Shaping a minibinder against an IDEAL domain-containing protein

The surface that this 90-residue minibinder covers belongs to an IDEAL domain-containing protein from Bacillales. It is largely helical, mixing isoleucine, leucine and methionine with tyrosine and polar side chains, and it extends onto strands and loops that bear glutamates. All structures and outcomes described here are computed, and none is measured.

Target sequence: MESYFVVTNKNGIKVQCLYYGNKQDNIVSGVETLKYGDILTVADYGKYVFGIGWYILIIVNEEINCFVPIKILEEAINSNNIQLMIELLTEHISLSYQLDKALEYKNKELFLCISNKHRHLQSLIEKISLISSAL

Starting binder: MSDDDFDDLLLAAFAFDDEGARSFASVIARAIRNSGLSAAQRLQLILALFRFREHHPDASGEEQARFLYRLFVALEAFQRASERRRRRRR

Predicted complex (target, then binder):
């Protein structure tokens, strides 16, 4: 099963990447800037780089393949710079339910609080939907 | 998780709800069975339902079923769009 993550840091994140080029066996090292709303697919494929550690393959917006150190990916998850797609979808739908409840209870303060969170997440969900639909 | 195990868990979650909620849960179970979602994705849907129930203990069975259906539809829509984009790139 593929795991889908979304970059949720508004400033994006920079990660050290390894690429295998078209032209055979040269490994190219670089820095990939992952932008807010980028969709990351974590493939079930890793490799060990002697002296550095484990790398895992990620695919950015179904376009760019690069190997990222697993520790960097773990740090990004733990700091909430990237989050699981299903967790974002779950939160978005739960906020919609909470808005309905705030209206039902006529609780203006709660409605405004939830509405702000919902609007922020709705904007992100719309962005990732556009990326998923693009060529 | 097998299709039978998933169906059993889902229907058990709504067993003590009214007929409308149980009927809705049956429709959702059939939709998920006919989807292309993996066993792991089905487990994620069940876990999300139980977390929703914990955070919203006053939610009715119908509200819980509606939450589950909306999550399923969103997840399936994203999966299909991602697969179509990969095919176009090839």

The binder meets this surface mainly through its fourth helix, helped by the third helix and the loop between them. Each step applies a set of substitutions to the best design so far.

1. The first step is S26E/F67Q/F78I. Binder Ser26, in helix 2, has no lasting target contact. In helix 4, Phe67 rests on target Thr90 and Ile93, and Phe78 on target Tyr4, Ile39, Met85 and Ser132. Predicted binding drops sharply, and the starting design stays. The variant cannot be placed reliably on the target, plausibly because two large nonpolar rings are removed together.

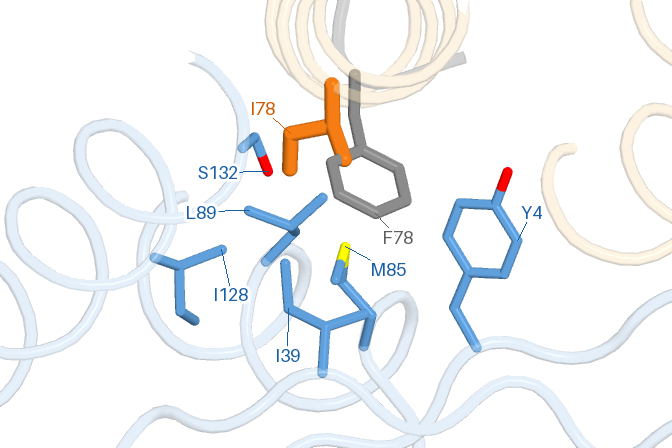
F78I is shown near target Tyr4, Ile39, Met85 and Ser132, with the old side chain gray, the new one orange and target residues blue. Dashes in these pictures mark polar contacts in a single prediction; the text follows the consensus of the predictions, so the two can differ.

2. H56F/F67I/F78I replaces the same phenylalanines along with the binder's loop residue His56, which hydrogen-bonds to target Ser94 and touches Tyr97 and Gln98. Modelled binding is diminished. Phe56 keeps those neighbours without the hydrogen bond, while Ile67 reaches only target Ile93 and Ile78 only target Met85. Isoleucine is hydrophobic, but it seems too short to cover the same surface as a ring.

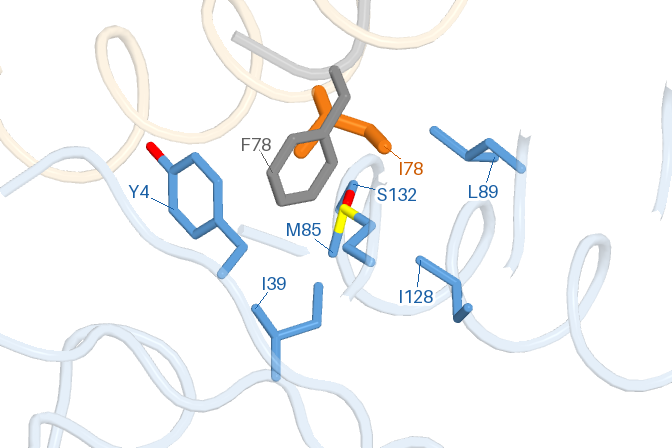
F78I is shown with target Tyr4, Met85, Leu89 and Ile128.

3. In F52V/R86L/R89M, binder Phe52 of helix 3 starts against target Tyr97. Near the end of helix 4, Arg86 forms salt bridges with target Glu2 and Glu62, and Arg89 hydrogen-bonds to the Glu62 backbone. According to the prediction, these substitutions make the binder far worse at holding the target. No dependable bound arrangement emerges. Lost positive charge beside an acidic patch may contribute, as may the lost ring.

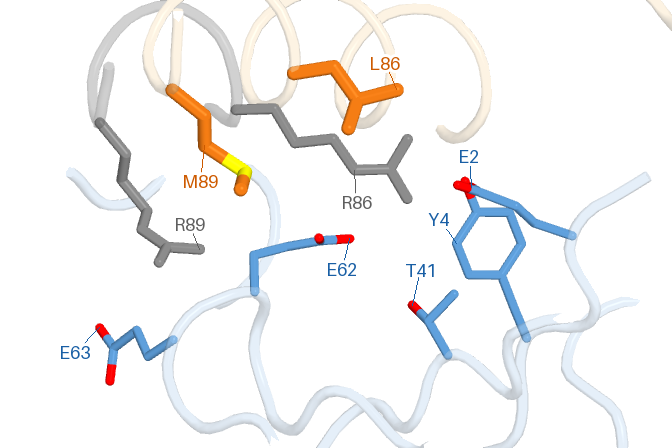
R86L/R89M is overlaid on the earlier design's pose, beside target Glu2, Tyr4, Glu62 and Glu63.

4. Q44E/R85K alters binder Gln44, which touches target Ile86 from helix 3, and Arg85, which pairs with target Glu62 and hydrogen-bonds to the backbone of Ile131 and Ser132. The resulting binder is predicted to be about as tight as the starting design, which is retained. Glu44 still meets target Ile86, and Lys85 lies against target Glu62 and Leu135. The arginine's particular polar bonds therefore appear dispensable in this combination.

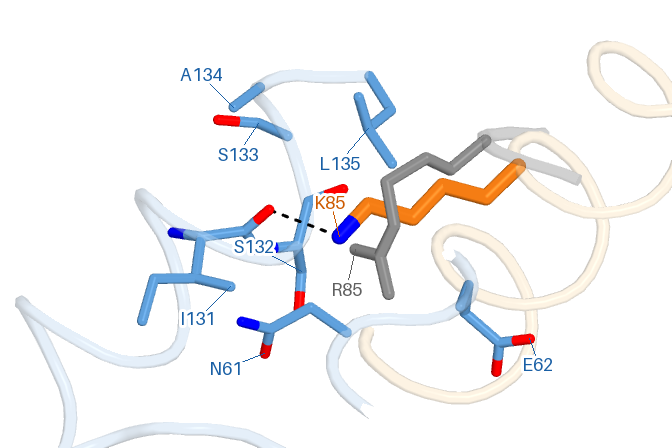
R85K is shown with target Glu62, Ile131, Ser132 and Leu135.

5. F67Q/A74T/F78I changes both interface phenylalanines of helix 4 and, between them, binder Ala74, which touches target Leu89. In the model, this binder greatly underperforms the best design so far. It shifts on the target: Gln67 meets target Ile93 and Tyr97, Thr74 grazes target Ile125, and Ile78 moves to target Ser129. The original nonpolar face probably helps hold the helix in register.

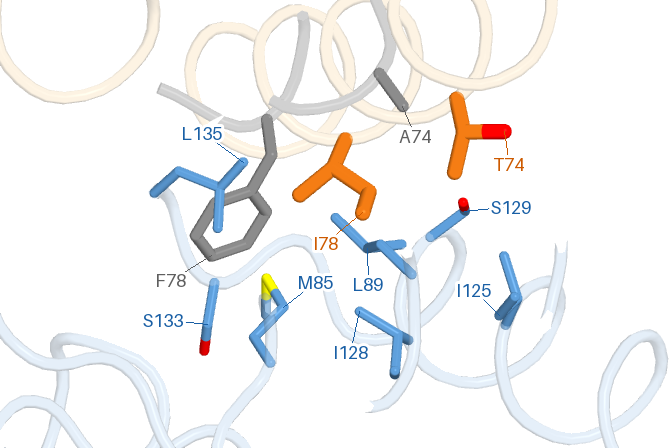
A74T/F78I is shown with target Met85, Leu89, Ile125 and Ser129.

6. A40S/L71N/F78Y adds polar groups at binder Ala40, which touches target Met1, at Leu71, which sits among target Ile86, Leu89 and Ile93, and at Phe78, beside target Met85. Computed binding falls steeply. The variant has no trustworthy placement, so its contacts offer no explanation. Burying the asparagine amide among aliphatic side chains would probably be costly, though either new hydroxyl could also matter.

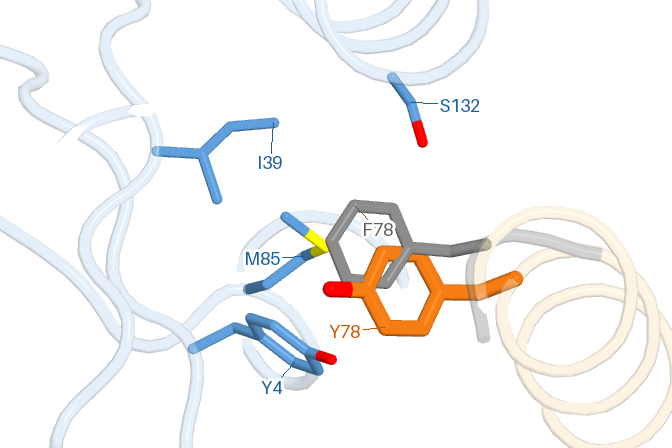
F78Y is shown with target Tyr4, Ile39, Met85 and Ser132.

7. D58E/L75F enlarges two binder residues. Asp58, in the loop, only brushes target Tyr97, and Leu75, in helix 4, scarcely reaches target Ile86 and Leu89. Predicted binding is enhanced, and both substitutions are carried forward. Glu58 hydrogen-bonds to target Tyr97, while Phe75 presses against target Tyr4, Ile86 and Leu89. Binder Gln79 also comes to touch that Tyr4. Both new side chains seem to close gaps, but their contributions cannot be separated.

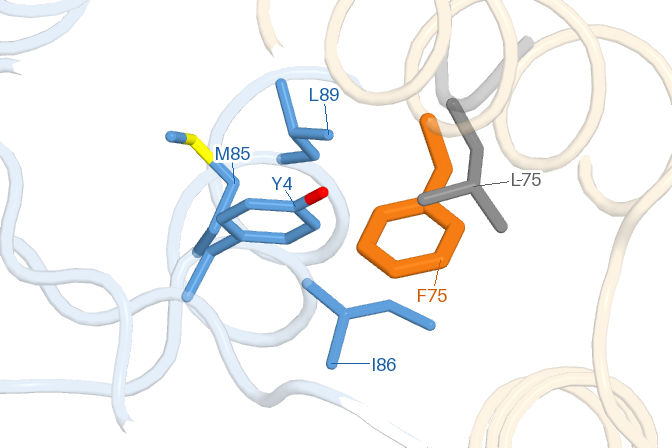
L75F is shown with target Tyr4, Met85, Ile86 and Leu89.

8. Q79N/S82I lies farther along helix 4. Both old residues touch target Tyr4, and binder Ser82 also hydrogen-bonds to target Glu62. The prediction has the binder holding the target better, making this the best design so far. Asn79 hydrogen-bonds to target Tyr4, and Ile82 rests on target Tyr4 and Glu62. A better-placed amide, added nonpolar surface, or both may outweigh the lost serine bond.

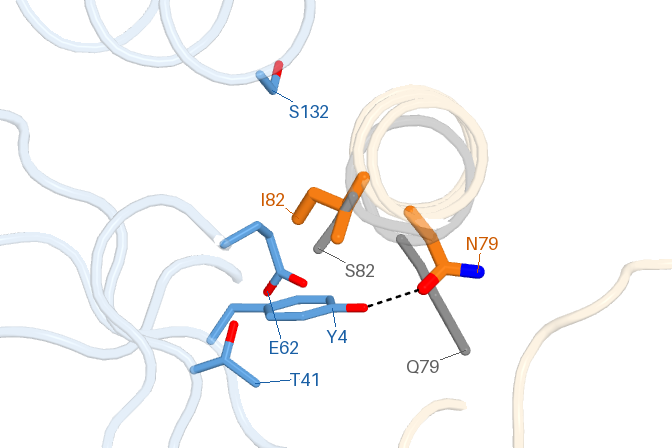
Q79N/S82I is shown with target Tyr4, Thr41 and Glu62.

9. A40R/F78E puts charges at binder Ala40, next to target Met1, and at Phe78, now surrounded by target Met85, Leu89, Ile128, Ser129 and Ser132. The result is expected to be a much looser binder than the best design so far. Arg40 only skims target Ser3. Glu78 keeps target Met85 and hydrogen-bonds to Ser129 and Ser132, but loses Leu89 and Ile128. Those bonds probably cannot repay the cost of placing a charge in a partly hydrophobic site.

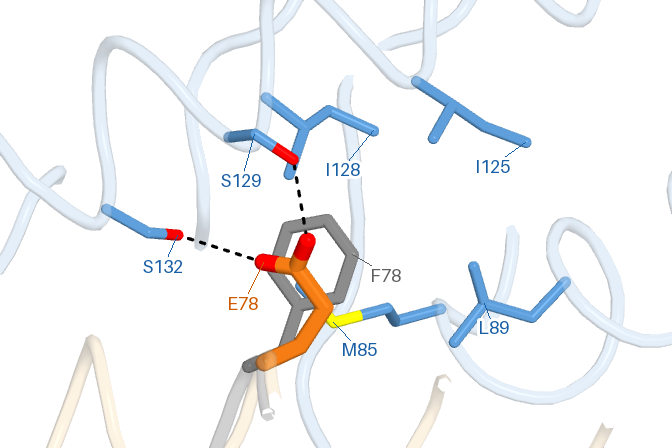
F78E is shown with target Met85, Leu89, Ile128, Ser129 and Ser132.

10. A40P/A59E replaces the binder alanines that touch target Met1 and Tyr97, respectively. The binder bearing them is predicted to underperform the best design so far. Both contacts persist, and Glu59 gains a salt bridge with target Lys101, but binder His56 comes away from target Tyr97 and Gln98. The new ion pair may come at the expense of loop packing, and proline may also strain helix 3.

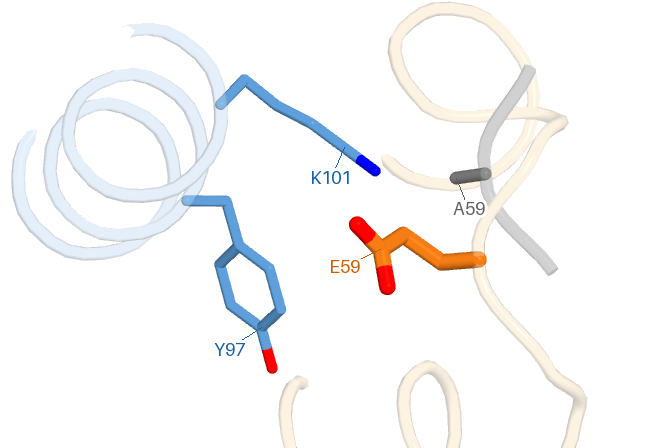
A59E is shown with target Tyr97 and Lys101.

11. A48T/A59R changes binder Ala48, in helix 3 at the fringe of target Thr90, and again Ala59, against target Tyr97. Modelled binding drops greatly, and no reliable complex is found. Arginine might be repelled by target Lys101, or threonine might crowd the interface. Since variants with either charge at position 59 fare poorly, small size may matter there, although neither is tested alone.

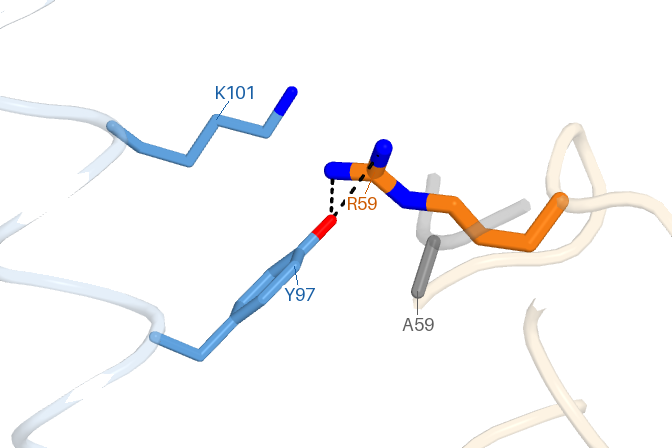
A59R is shown with target Tyr97 and Lys101.

12. L45Y/R70A acts on binder Leu45 in helix 3, touching target Ile86, and Arg70 in helix 4, lying across target Ile93. The mutant's computed binding is reduced. Tyr45 finds no lasting partner, whereas Ala70 still touches target Ile93. Binder Asn79 also loses its hydrogen bond to target Tyr4. Tyrosine may fit poorly in the leucine's space, and alanine probably buries less surface than arginine.

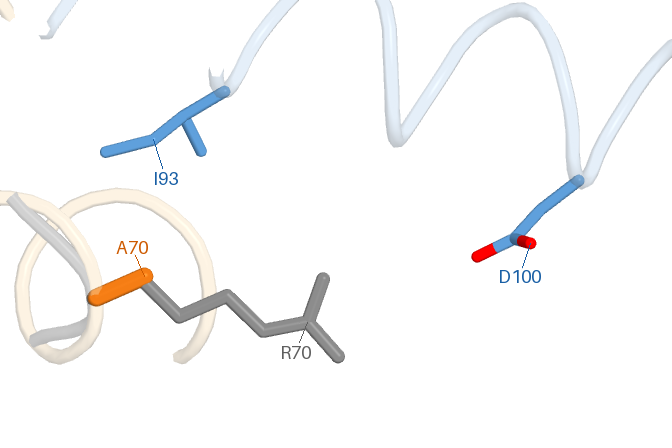
R70A is shown with target Ile93 and Asp100.

13. F52I/F67Y alters binder Phe52, now against target Ser94 and Tyr97, and Phe67, against target Thr90 and Ile93. By the prediction, the pair leaves the binder much less able to hold the target. Ile52 touches target Thr90 instead, Tyr67 meets target Ile93 and Tyr97, and binder Glu63 no longer leans on that Tyr97. A new salt bridge from binder Arg51 to target Glu87 apparently cannot offset the rearranged packing.

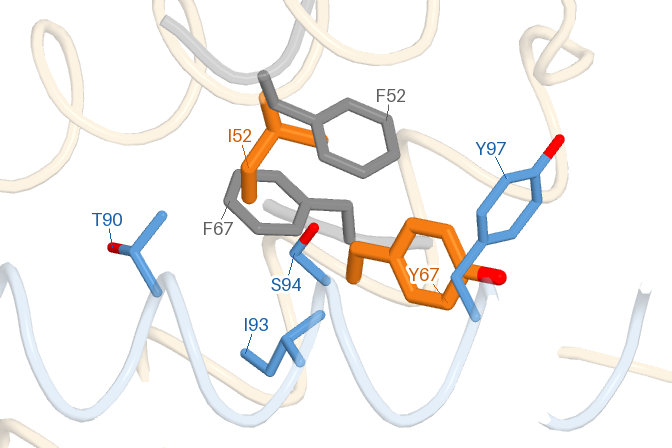
F52I/F67Y is shown with target Thr90, Ile93, Ser94 and Tyr97.

14. R86N/R88H replaces binder Arg86, paired with target Glu2 and Glu62, and Arg88, hydrogen-bonded to the backbone of target Leu135. The variant is computed to bind about as tightly as the best design so far and is not adopted. Asn86 hardly reaches target Glu62, and His88 has no persistent contact. The lost bonds may be worth little because water competes for them at the helix end.

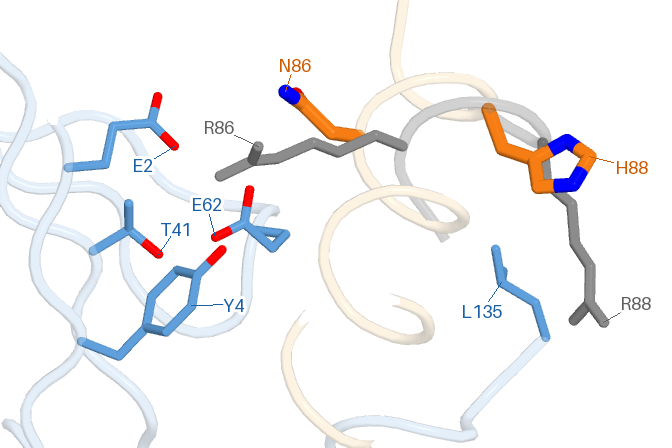
R86N/R88H is shown with target Glu2, Glu62 and Leu135.

15. Q44E/Q64A/A81N changes binder Gln44, on target Ile86, and two helix 4 residues: Gln64, which has no regular target partner, and Ala81, which touches target Ser132. This binder outperforms the best design so far in the prediction, and all three substitutions are kept. Asn81 adds a hydrogen bond to target Ser132 while staying packed against it. Glu44 only grazes target Ile86, and Ala64 makes no lasting contact. The new bond is a plausible cause, though alanine could also stabilize the helix.

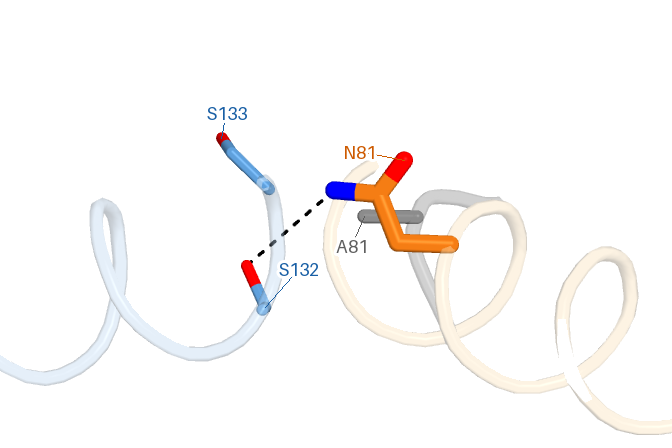
A81N is shown with target Ser132 and Ser133.

16. A21V/F67Q changes binder Ala21, a helix 2 residue without stable target contacts, and Phe67, on target Thr90 and Ile93. Predicted binding falls sharply. Val21 remains outside the interface, Gln67 keeps only target Ile93, and binder Arg70 loses its hold on that residue. Loss of the ring is the likelier cause, consistent with every earlier replacement of Phe67, although valine might affect the fold.

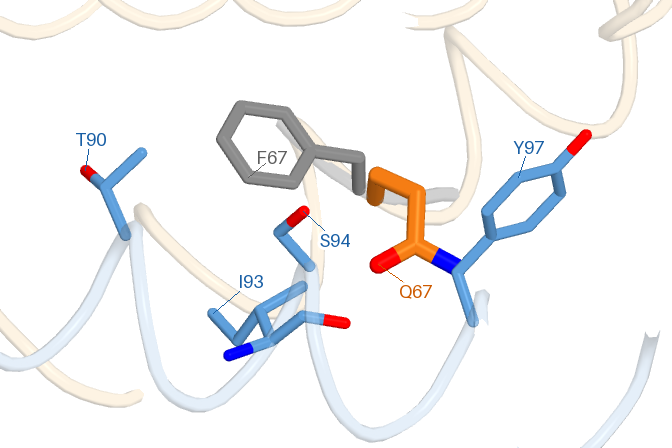
F67Q is shown with target Thr90, Ile93, Ser94 and Tyr97.

17. L71F/R88F introduces rings at binder Leu71, among target Ile86, Leu89 and Ile93, and at Arg88, bonded to the backbone of target Leu135. Binding is diminished in the model. Phe71 trades target Ile93 for Thr90, and Phe88 finds no steady partner. Binder Phe75 loses target Tyr4, while Phe78 moves from target Leu89 and Ser129 toward Tyr4 and Ile39. Extra bulk at an already filled position seems to displace its neighbours.

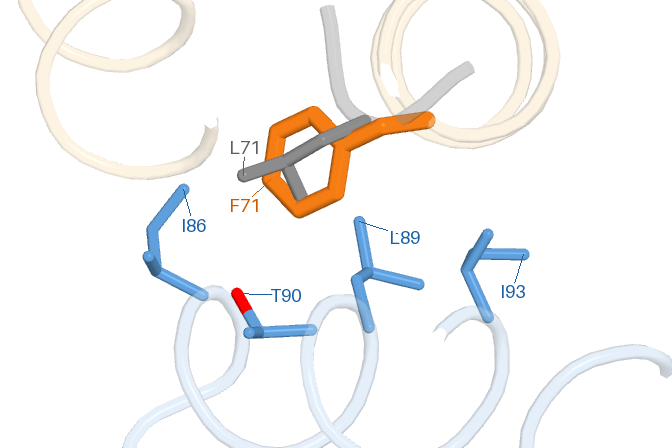
L71F is shown with target Ile86, Leu89, Thr90 and Ile93.

The best design overall comes from step 15 and carries Q44E/D58E/Q64A/L75F/Q79N/A81N/S82I. It is predicted to bind far better than the starting design, with a confidently modelled interface.

Final binder: MSDDDFDDLLLAAFAFDDEGARSFASVIARAIRNSGLSAAQRLELILALFRFREHHPEASGEEAARFLYRLFVAFEAFNRNIERRRRRRR

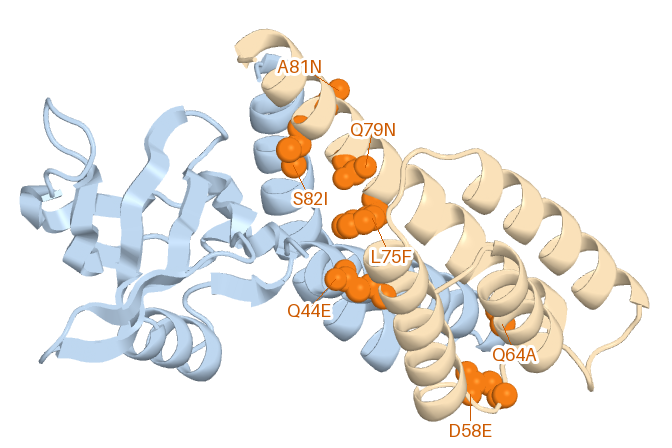
The final complex is shown with the target pale blue, the binder pale orange and the side chains that differ from the start as orange spheres.

The predictions favor a continuous nonpolar face on binder helix 4. Phe67 covers target Thr90 and Ile93, Leu71 fits among target Ile86, Leu89 and Ile93, Phe75 spans target Tyr4, Ile86 and Leu89, and Phe78 settles against target Met85, Leu89 and Ile128. Around target Tyr97, they favor the binder's aromatic Phe52, its His56, a small Ala59 and a hydrogen-bonding Glu58, with Glu63 paired to target Lys101. Farther along helix 4, the preferred design has short amides at 79 and 81 for target Tyr4 and Ser132, and isoleucine at 82. The binder's arginines at 85, 86 and 88 appear to accept some polar replacements.

Because the substitutions come in groups, these preferences are inferences. Taken together, the predictions argue against shrinking or adding polarity to binder Phe67 and Phe78, removing the ring at 52, making Leu71 polar or bulkier, or placing a long charged residue at 59. They favor extending side chains that fall just short of the target, and adding polar bonds where the existing hydrophobic packing survives.